# Shaping a minibinder against a bacterial nicotinate-nucleotide adenylyltransferase

The binder covers a patch of a probable bacterial nicotinate-nucleotide adenylyltransferase where a helix runs through a loop into a strand. This surface offers acidic side chains, aromatic rings and exposed backbone. All structures and binding effects described here come from computation, not from measurement.

Target sequence: MKIGILGGTFNPIHNGHLHIAEEVLRCCGLDQVWFMPTCRPPHKQLADEVSFADRLAMVEAAVAETPHFFASDLEGQRGGTSYSVETLQQLCQQYPEHQFYFIMGLDSFQDIGSWKEYQKIFSLAHLIVTARPGFSGSLRELLPVDIANCFCYDAESENLRHRDGFSIISITHTCRDVSSTDVRQKLIDGRDVDAFIPPAVNEYIRRHGLYQKD

Starting minibinder, 73 residues: SYLDFMTPRNRELFFEQLERAIGEENAEELMRRFAARFGGKSSQSAPLKVVRLKEYLSTSPKPTLEEALAIIQ

In silico complex, binder last:
Amino acid sequence: MKIGILGGTFNPIHNGHLHIAEEVLRCCGLDQVWFMPTCRPPHKQLADEVSFADRLAMVEAAVAETPHFFASDLEGQRGGTSYSVETLQQLCQQYPEHQFYFIMGLDSFQDIGSWKEYQKIFSLAHLIVTARPGFSGSLRELLPVDIANCFCYDAESENLRHRDGFSIISITHTCRDVSSTDVRQKLIDGRDVDAFIPPAVNEYIRRHGLYQKD
Amino acid sequence: SYLDFMTPRNRELFFEQLERAIGEENAEELMRRFAARFGGKSSQSAPLKVVRLKEYLSTSPKPTLEEALAIIQ
């Protein structure tokens, strides 16, 4: 099966995440999208940071009634610092019959050269790079030079194809102006978030007293 | 297990969705037959059947055990 992996902190998951996953599923012909919360978010968060268990539970609530979407606790099972190469290696070991499509934004793709063992990603999975409308740049020019030479443009698919057979796929998505930071700030301020997060996520947040002052 | 691609909580929420749609007894019977068919080695087929069941539940105004059983065949 063709499986999209949408990694993130999901603090909280919001309608922007779900919208990107829906467009990617349709445009790339994926069978499923797995939403995978990171185990260890950046340490610069406040002392009352939302736990991995709460972030996973919100993802589970968000995707429960969407047929093609599933939560994954894979990084929580492993523990420690989350590295995309290690996650992809474990997925390929557990599910050798699946084709994995790692989903990332353009800003993450521009920074791919800083990722641990990033060269190995292209022996493990396809990449789906989501860009806002109006992006007209070349994804190949954003790659580190050492791996850019391993790719060629496939005019039929309009994708970059690695010599090992994995592709980089560009998707222009309809922008949803939603961020987890804005959602958290709205919740701290006591403002309504119904337009930005699923009702089940908002219910979880209220029940567990998340993102509150004090 | 044949549902290992789902978290324990996602499986629980899926079962609750079935119970709401077709009732507790029918949801239990469906899951017994699901387990009997896929509980061995057919992990690739089980994820697809979960998707088709969830699609059926989201689009059918009156879900039935008979139609749900036909989906998992």

The binder's opening loop and helix 1 lie across target Phe70, Glu60 and Glu65, while helix 3 covers target Pro67, His68 and their surroundings. Each variant is built on the best design so far, called the template, and compared with it. Swaps always refer to binder residues.

## 1. p.Gln17Val/p.Leu48Ala/p.Val51Lys

Gln17 in helix 1 grazes target Ala64 and Glu65. In helix 3, Leu48 brushes target Met1, and Val51 rests on target Gln32, His68 and Phe70. The combination is predicted to be deleterious, so the starting design remains the template. No reliable bound arrangement emerges. Burying a charged lysine against aromatic rings may be costly, though the other swaps could contribute.

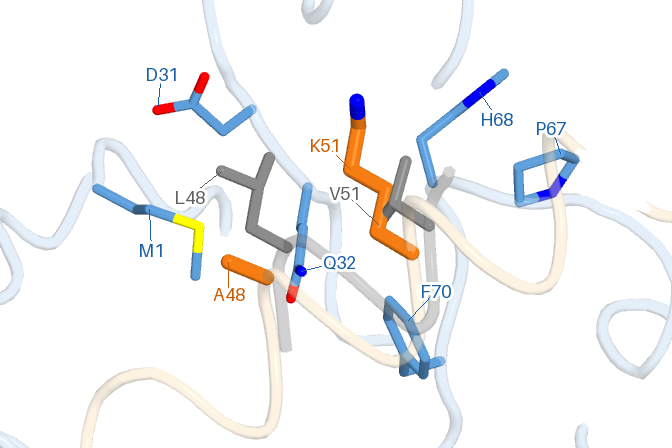
Swaps p.Leu48Ala/p.Val51Lys near target Met1, Gln32, His68 and Phe70, with old side chains gray, new ones orange and target residues blue. Each close-up shows one of several predicted models, with close polar atoms joined by dashes; the text follows the consensus of the predictions, so the two can differ.

## 2. p.Gln17Arg/p.Ser42Pro

Gln17 only just reaches target Ala64 and Glu65, and loop residue Ser42 has no lasting target contact. This pair is predicted to be beneficial and enters the template.

Arg17 lies against target Glu65, while Pro42 stays off the interface. Binder Gln44 gains a hydrogen bond to the backbone of target Glu97, and binder Lys54 trades a backbone bond with target Ala64 for one with Phe69. Positive charge beside a glutamate is a plausible explanation, but proline might also help by stiffening its loop.

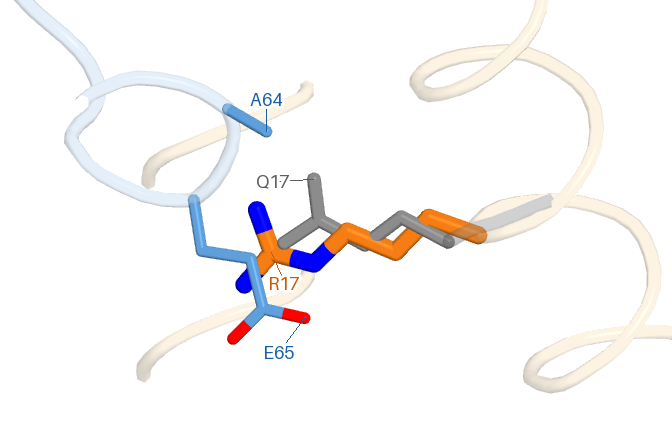
Swap p.Gln17Arg beside target Ala64 and Glu65.

## 3. p.Asn10His/p.Gln44Ile

Asn10 in helix 1 touches target Glu60 and hydrogen-bonds to the backbone of target Ala71. Gln44 in helix 3 bonds to the backbone of target Glu97. The prediction is deleterious, and neither swap is kept. The complex cannot be modelled with confidence. A histidine ring may crowd the site, and isoleucine cannot form a side-chain hydrogen bond.

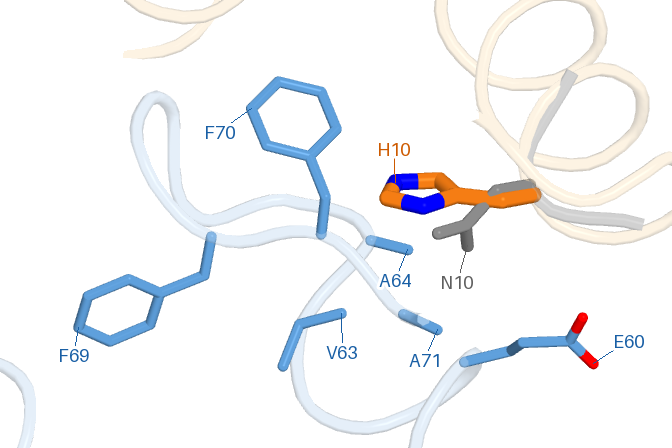
Swap p.Asn10His near target Glu60, Val63, Phe70 and Ala71.

## 4. p.Asn10Ser

Asn10, with its contacts to target Glu60 and Ala71, now changes alone. The swap is predicted to be strongly beneficial and joins the template.

Ser10 hardly reaches either residue, and binder Thr7 loses its contact with target Ala71, so the contacts do not explain the gain. Perhaps a smaller side chain lets the helix settle with less strain. A hydrogen bond need not be a net benefit, since its partners must first give up water.

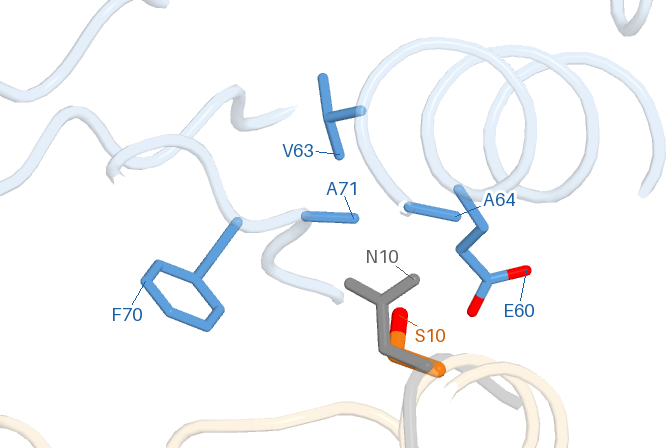
Swap p.Asn10Ser near target Glu60, Ala64 and Ala71.

## 5. p.Ser43Thr/p.Gln44Ser

Early in helix 3, Ser43 has no stable target partner, while Gln44 leans on target Glu97. Changing both is predicted to be neutral, leaving the template as it is. Thr43 picks up the contact with target Glu97 and Ser44 lets go, so one change may offset the other.

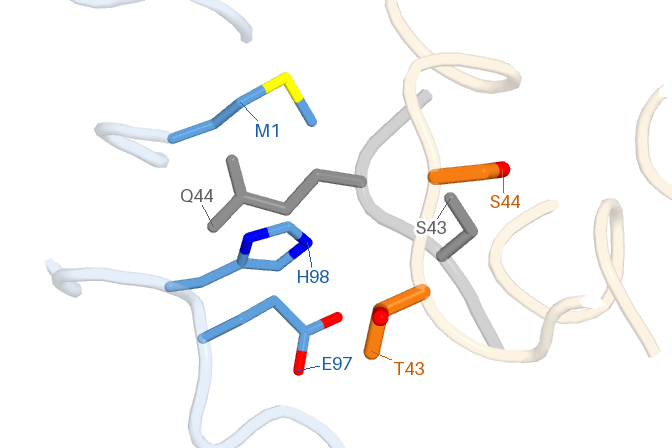
Swaps p.Ser43Thr/p.Gln44Ser near target Met1, Glu97 and His98.

## 6. p.Thr7Lys/p.Val51Leu

Thr7, in the opening loop, hydrogen-bonds to target Glu60 and fits against Ser72 and Asp73. Val51 meets target Gln32, Pro67, His68 and Phe70. A strongly deleterious effect is predicted, and the template stands. The binder finds no dependable placement. Despite the nearby acids, lysine may be too long to replace threonine's close-range hydroxyl bond, and leucine may fit less well than valine.

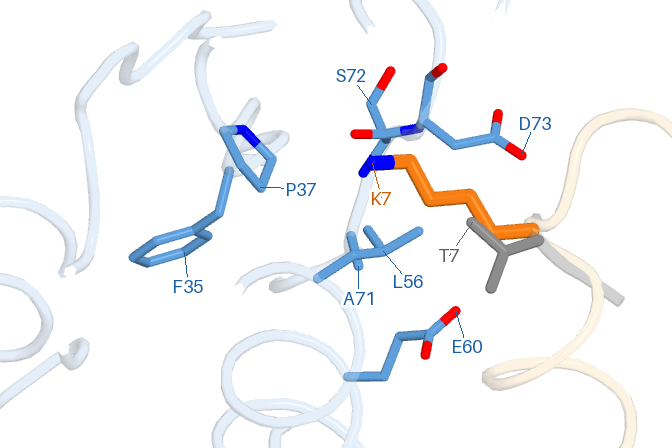
Swap p.Thr7Lys, laid onto the template's pose, near target Glu60, Ser72 and Asp73.

## 7. p.Tyr2Phe/p.Gln44Ser/p.Pro47Ser

Tyr2 in the opening loop makes no persistent target contact. In helix 3, Gln44 touches target Glu97 and Pro47 touches target Met1. Together the swaps are predicted to be beneficial, and all three are carried forward.

Phe2 remains unengaged, Ser44 contacts target Glu97, and Ser47 forms a hydrogen bond to target Gln32. That new bond is an attractive explanation, although no swap is isolated here.

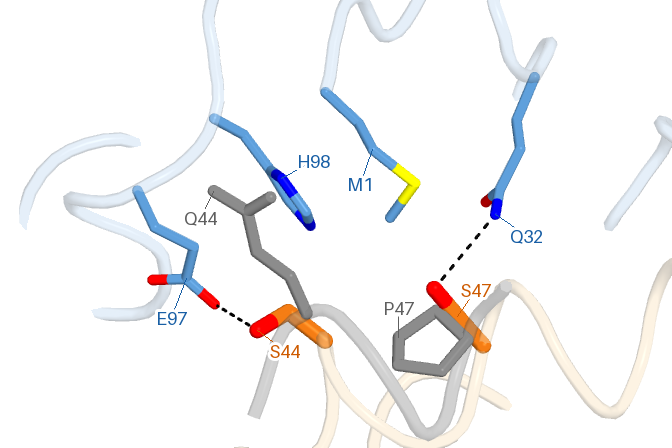
Swaps p.Gln44Ser/p.Pro47Ser near target Met1, Gln32 and Glu97.

## 8. p.Thr7Tyr/p.Val51Met/p.Lys54Met

Thr7 bonds to target Glu60, and Val51 sits on target Pro67, His68 and Phe70. Lys54 in helix 3 lies along target Pro67 and Phe70 and hydrogen-bonds to the backbone of Thr66 and Phe69. This variant is predicted to be strongly deleterious and is dropped. No convincing complex results. Methionine lacks the amino group that lysine offers to backbone carbonyls, and tyrosine may be too bulky for position 7.

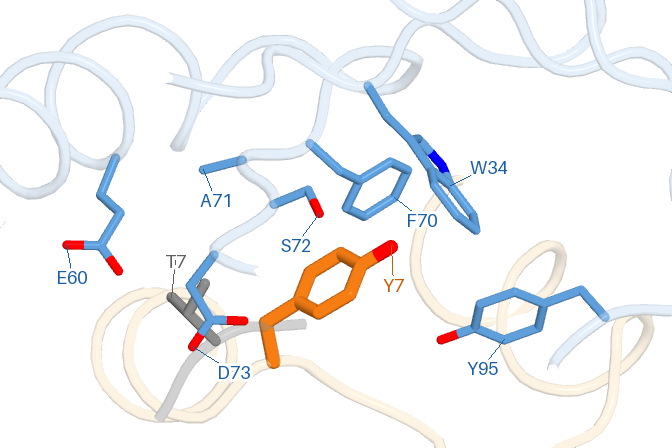
Swap p.Thr7Tyr, laid onto the template's pose, near target Glu60, Phe70, Ser72 and Asp73.

## 9. p.Val51Leu/p.Lys54Gly

Val51 and Lys54 both touch target Pro67 and Phe70, with Lys54 also bonding to the target backbone. Their replacement is predicted to be strongly deleterious, so the template keeps both.

Leu51 retains target Pro67 and His68 but loses Phe70. Gly54 merely skims target Pro67, and binder Ser44 parts from target Glu97. Losing the lysine's bonds and packing probably matters, and glycine also tends to destabilize helices.

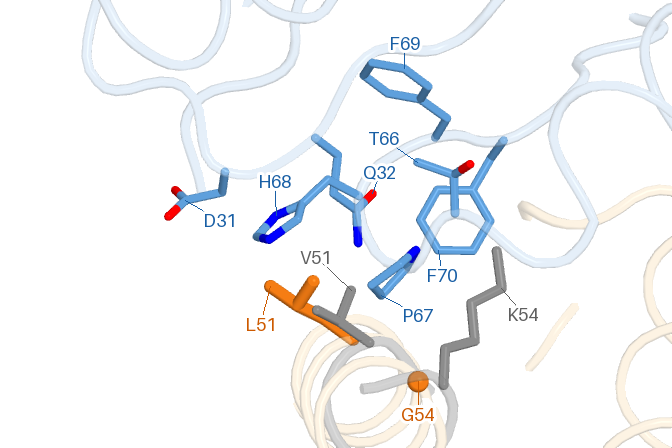
Swaps p.Val51Leu/p.Lys54Gly near target Thr66, Pro67, His68, Phe69 and Phe70.

## 10. p.Ser10Gln/p.Ser44Arg/p.Leu48Lys

Ser10 lightly touches target Glu60 and Ala71, Ser44 rests on target Glu97, and Leu48 grazes target Gln32. The set is predicted to be deleterious and is not adopted.

Gln10 restores the backbone bond to target Ala71, Arg44 keeps target Glu97, and Lys48 reaches target Met1. However, binder Phe5, Thr7 and Leu13 lose contact with target Trp34, Ser72 and Ala64, respectively. A larger residue at position 10 may push its neighbours off the surface.

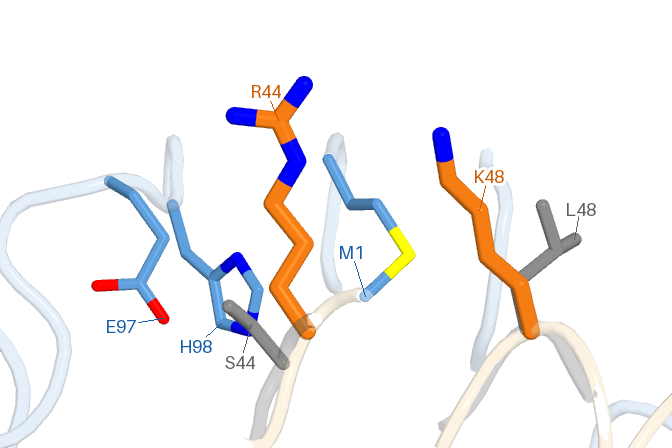
Swaps p.Ser44Arg/p.Leu48Lys near target Met1, Glu97 and His98.

## 11. p.Val51Gln/p.Lys54Arg

Val51 supplies nonpolar contact with target Pro67, His68 and Phe70, while Lys54 bonds to the backbone of target Thr66 and Phe69. The predicted effect is deleterious, and the template is unchanged.

Arg54 preserves the lysine's contacts. Gln51 bonds to target Gln32 and the Asp31 backbone but leaves Phe70. Other bonds appear, including binder Asp4 to target Tyr95, yet binder Glu55 loses its bond to target His68 and binder Leu13 comes off target Glu60. The added polar contacts apparently fail to repay these losses.

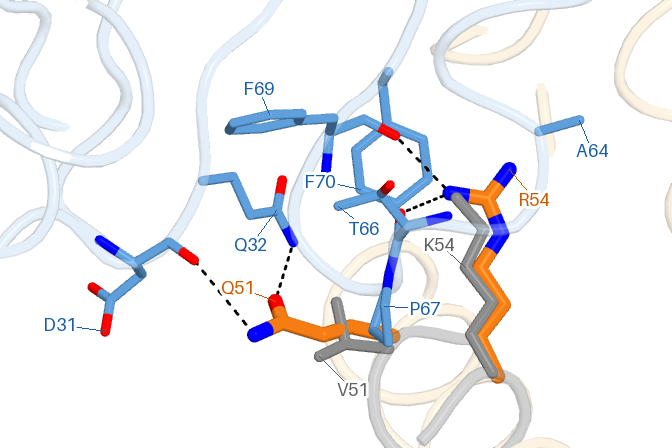
Swaps p.Val51Gln/p.Lys54Arg near target Asp31, Gln32, Thr66, Phe69 and Phe70.

## 12. p.Leu48Lys

Leu48 makes only glancing contact with target Gln32. Lysine here is predicted to be neutral and is not retained. It settles against target Met1 with no evident advantage. This suggests that the setback in variant 10 involves the swaps at position 10, position 44 or both.

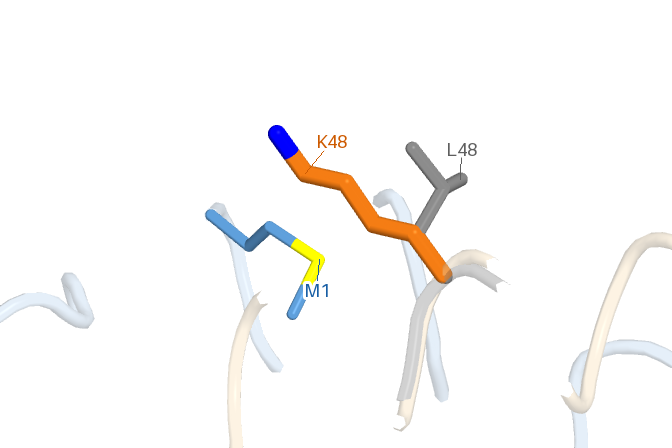
Swap p.Leu48Lys beside target Met1.

## 13. p.Arg11Gln/p.Lys54Glu

Arg11 in helix 1 has no regular target partner, whereas Lys54 donates hydrogen bonds to the backbone of target Thr66 and Phe69. The pair is predicted to be strongly deleterious and is discarded. The binder's position becomes uncertain. Glutamate cannot donate those bonds and would face carbonyl oxygens with a negative charge, although losing Arg11 may also matter.

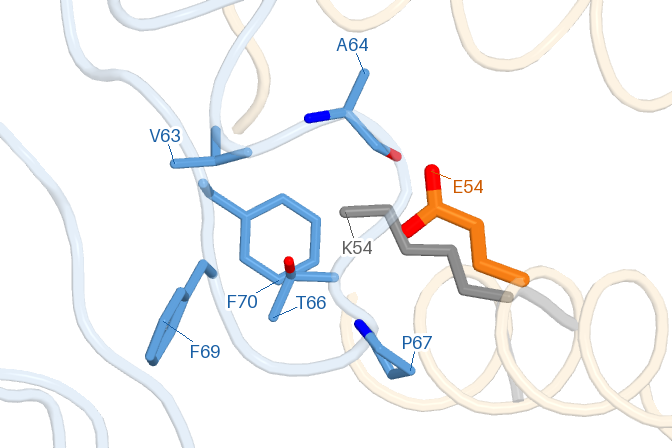
Swap p.Lys54Glu, laid onto the template's pose, near target Thr66, Pro67 and Phe69.

## 14. p.Arg17Glu

Arg17 lies against target Glu65. Reversing its charge is predicted to be strongly deleterious, so arginine stays. No trustworthy binding geometry remains, and here a single swap is responsible. Repulsion from target Glu65 is the likely cause, consistent with variant 2.

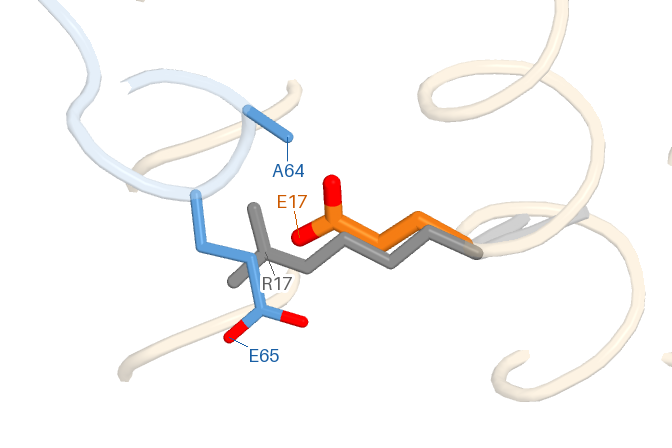
Swap p.Arg17Glu, laid onto the template's pose, beside target Ala64 and Glu65.

## 15. p.Arg17Glu/p.Arg20Ala

Both helix 1 arginines engage target Glu65, Arg20 through a salt bridge. The prediction is again strongly deleterious, and the template holds. No clear docking mode is found. Removing the salt bridge plausibly compounds the repulsion, but p.Arg17Glu is so damaging alone that the value of Arg20 cannot be judged.

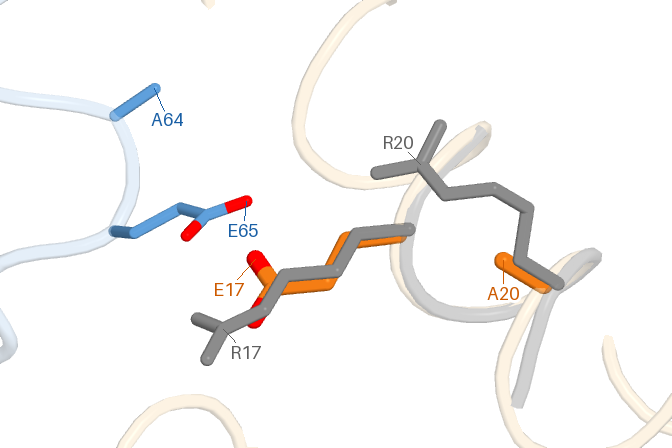
Swaps p.Arg17Glu/p.Arg20Ala, laid onto the template's pose, beside target Ala64 and Glu65.

## 16. p.Asp4Leu/p.Lys54Val

Asp4 in the opening loop brushes target Tyr95, and Lys54 reaches past target Pro67 to the backbone of Thr66 and Phe69. These swaps are predicted to be strongly deleterious and are left behind. The model gives no secure placement. Valine is short and nonpolar, so lost backbone bonds are a likely cause, though the loop swap may share responsibility.

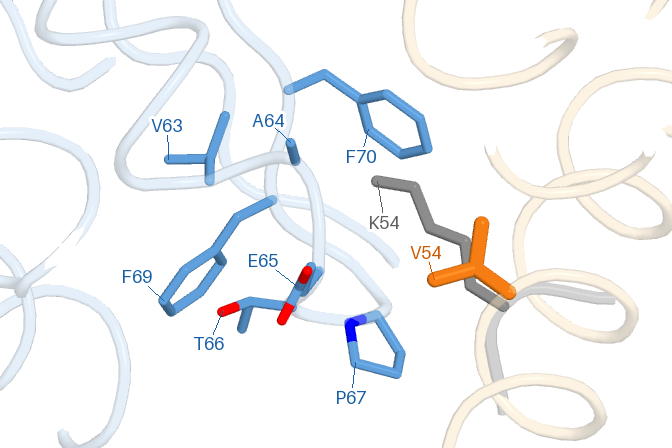
Swap p.Lys54Val near target Thr66, Pro67, Phe69 and Phe70.

## The resulting design

The best design is variant 7, which carries p.Tyr2Phe/p.Asn10Ser/p.Gln17Arg/p.Ser42Pro/p.Gln44Ser/p.Pro47Ser. Relative to the start, this set is predicted to be strongly beneficial, and the interface is modelled with confidence.

Final sequence: SFLDFMTPRSRELFFERLERAIGEENAEELMRRFAARFGGKPSSSASLKVVRLKEYLSTSPKPTLEEALAIIQ

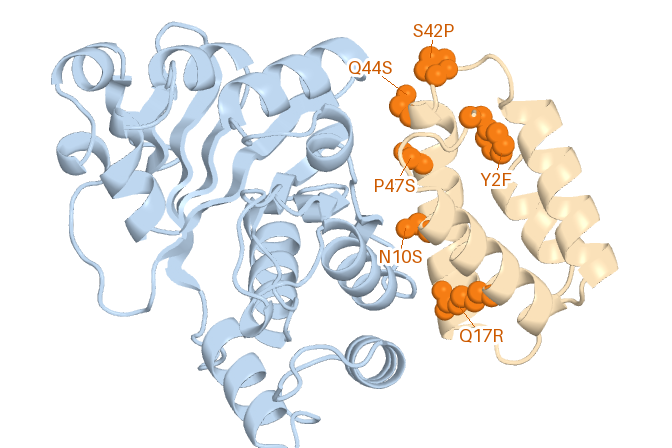
The whole final complex, with the target pale blue, the binder pale orange and side chains that differ from the start as orange spheres.

## What this target wants from a binder

Along the opening loop and helix 1, the predictions favor compact side chains near target Glu60 and positive charge near target Glu65. Binder Thr7 supplies a hydroxyl to the former, with a small serine nearby at position 10, while binder Arg17 and Arg20 meet the latter. Single swaps give the clearest evidence: serine outperforms asparagine at 10, and glutamate should be avoided at 17.

In helix 3, the predictions favor a compact nonpolar valine at 51 and a lysine at 54 that bonds to the target backbone, with Ser47 possibly helping through target Gln32. Every variant altering 51 or 54 fares worse, although neither position is changed alone. Binder Phe5, Met6 and Val50 complete the nonpolar cover over target Phe70 but remain untested.

The predictions argue against bulk at 7 or 10, longer or polar side chains at 51, and removing the hydrogen-bond donor at 54. They favor preserving a close fit over adding hydrogen bonds at its expense.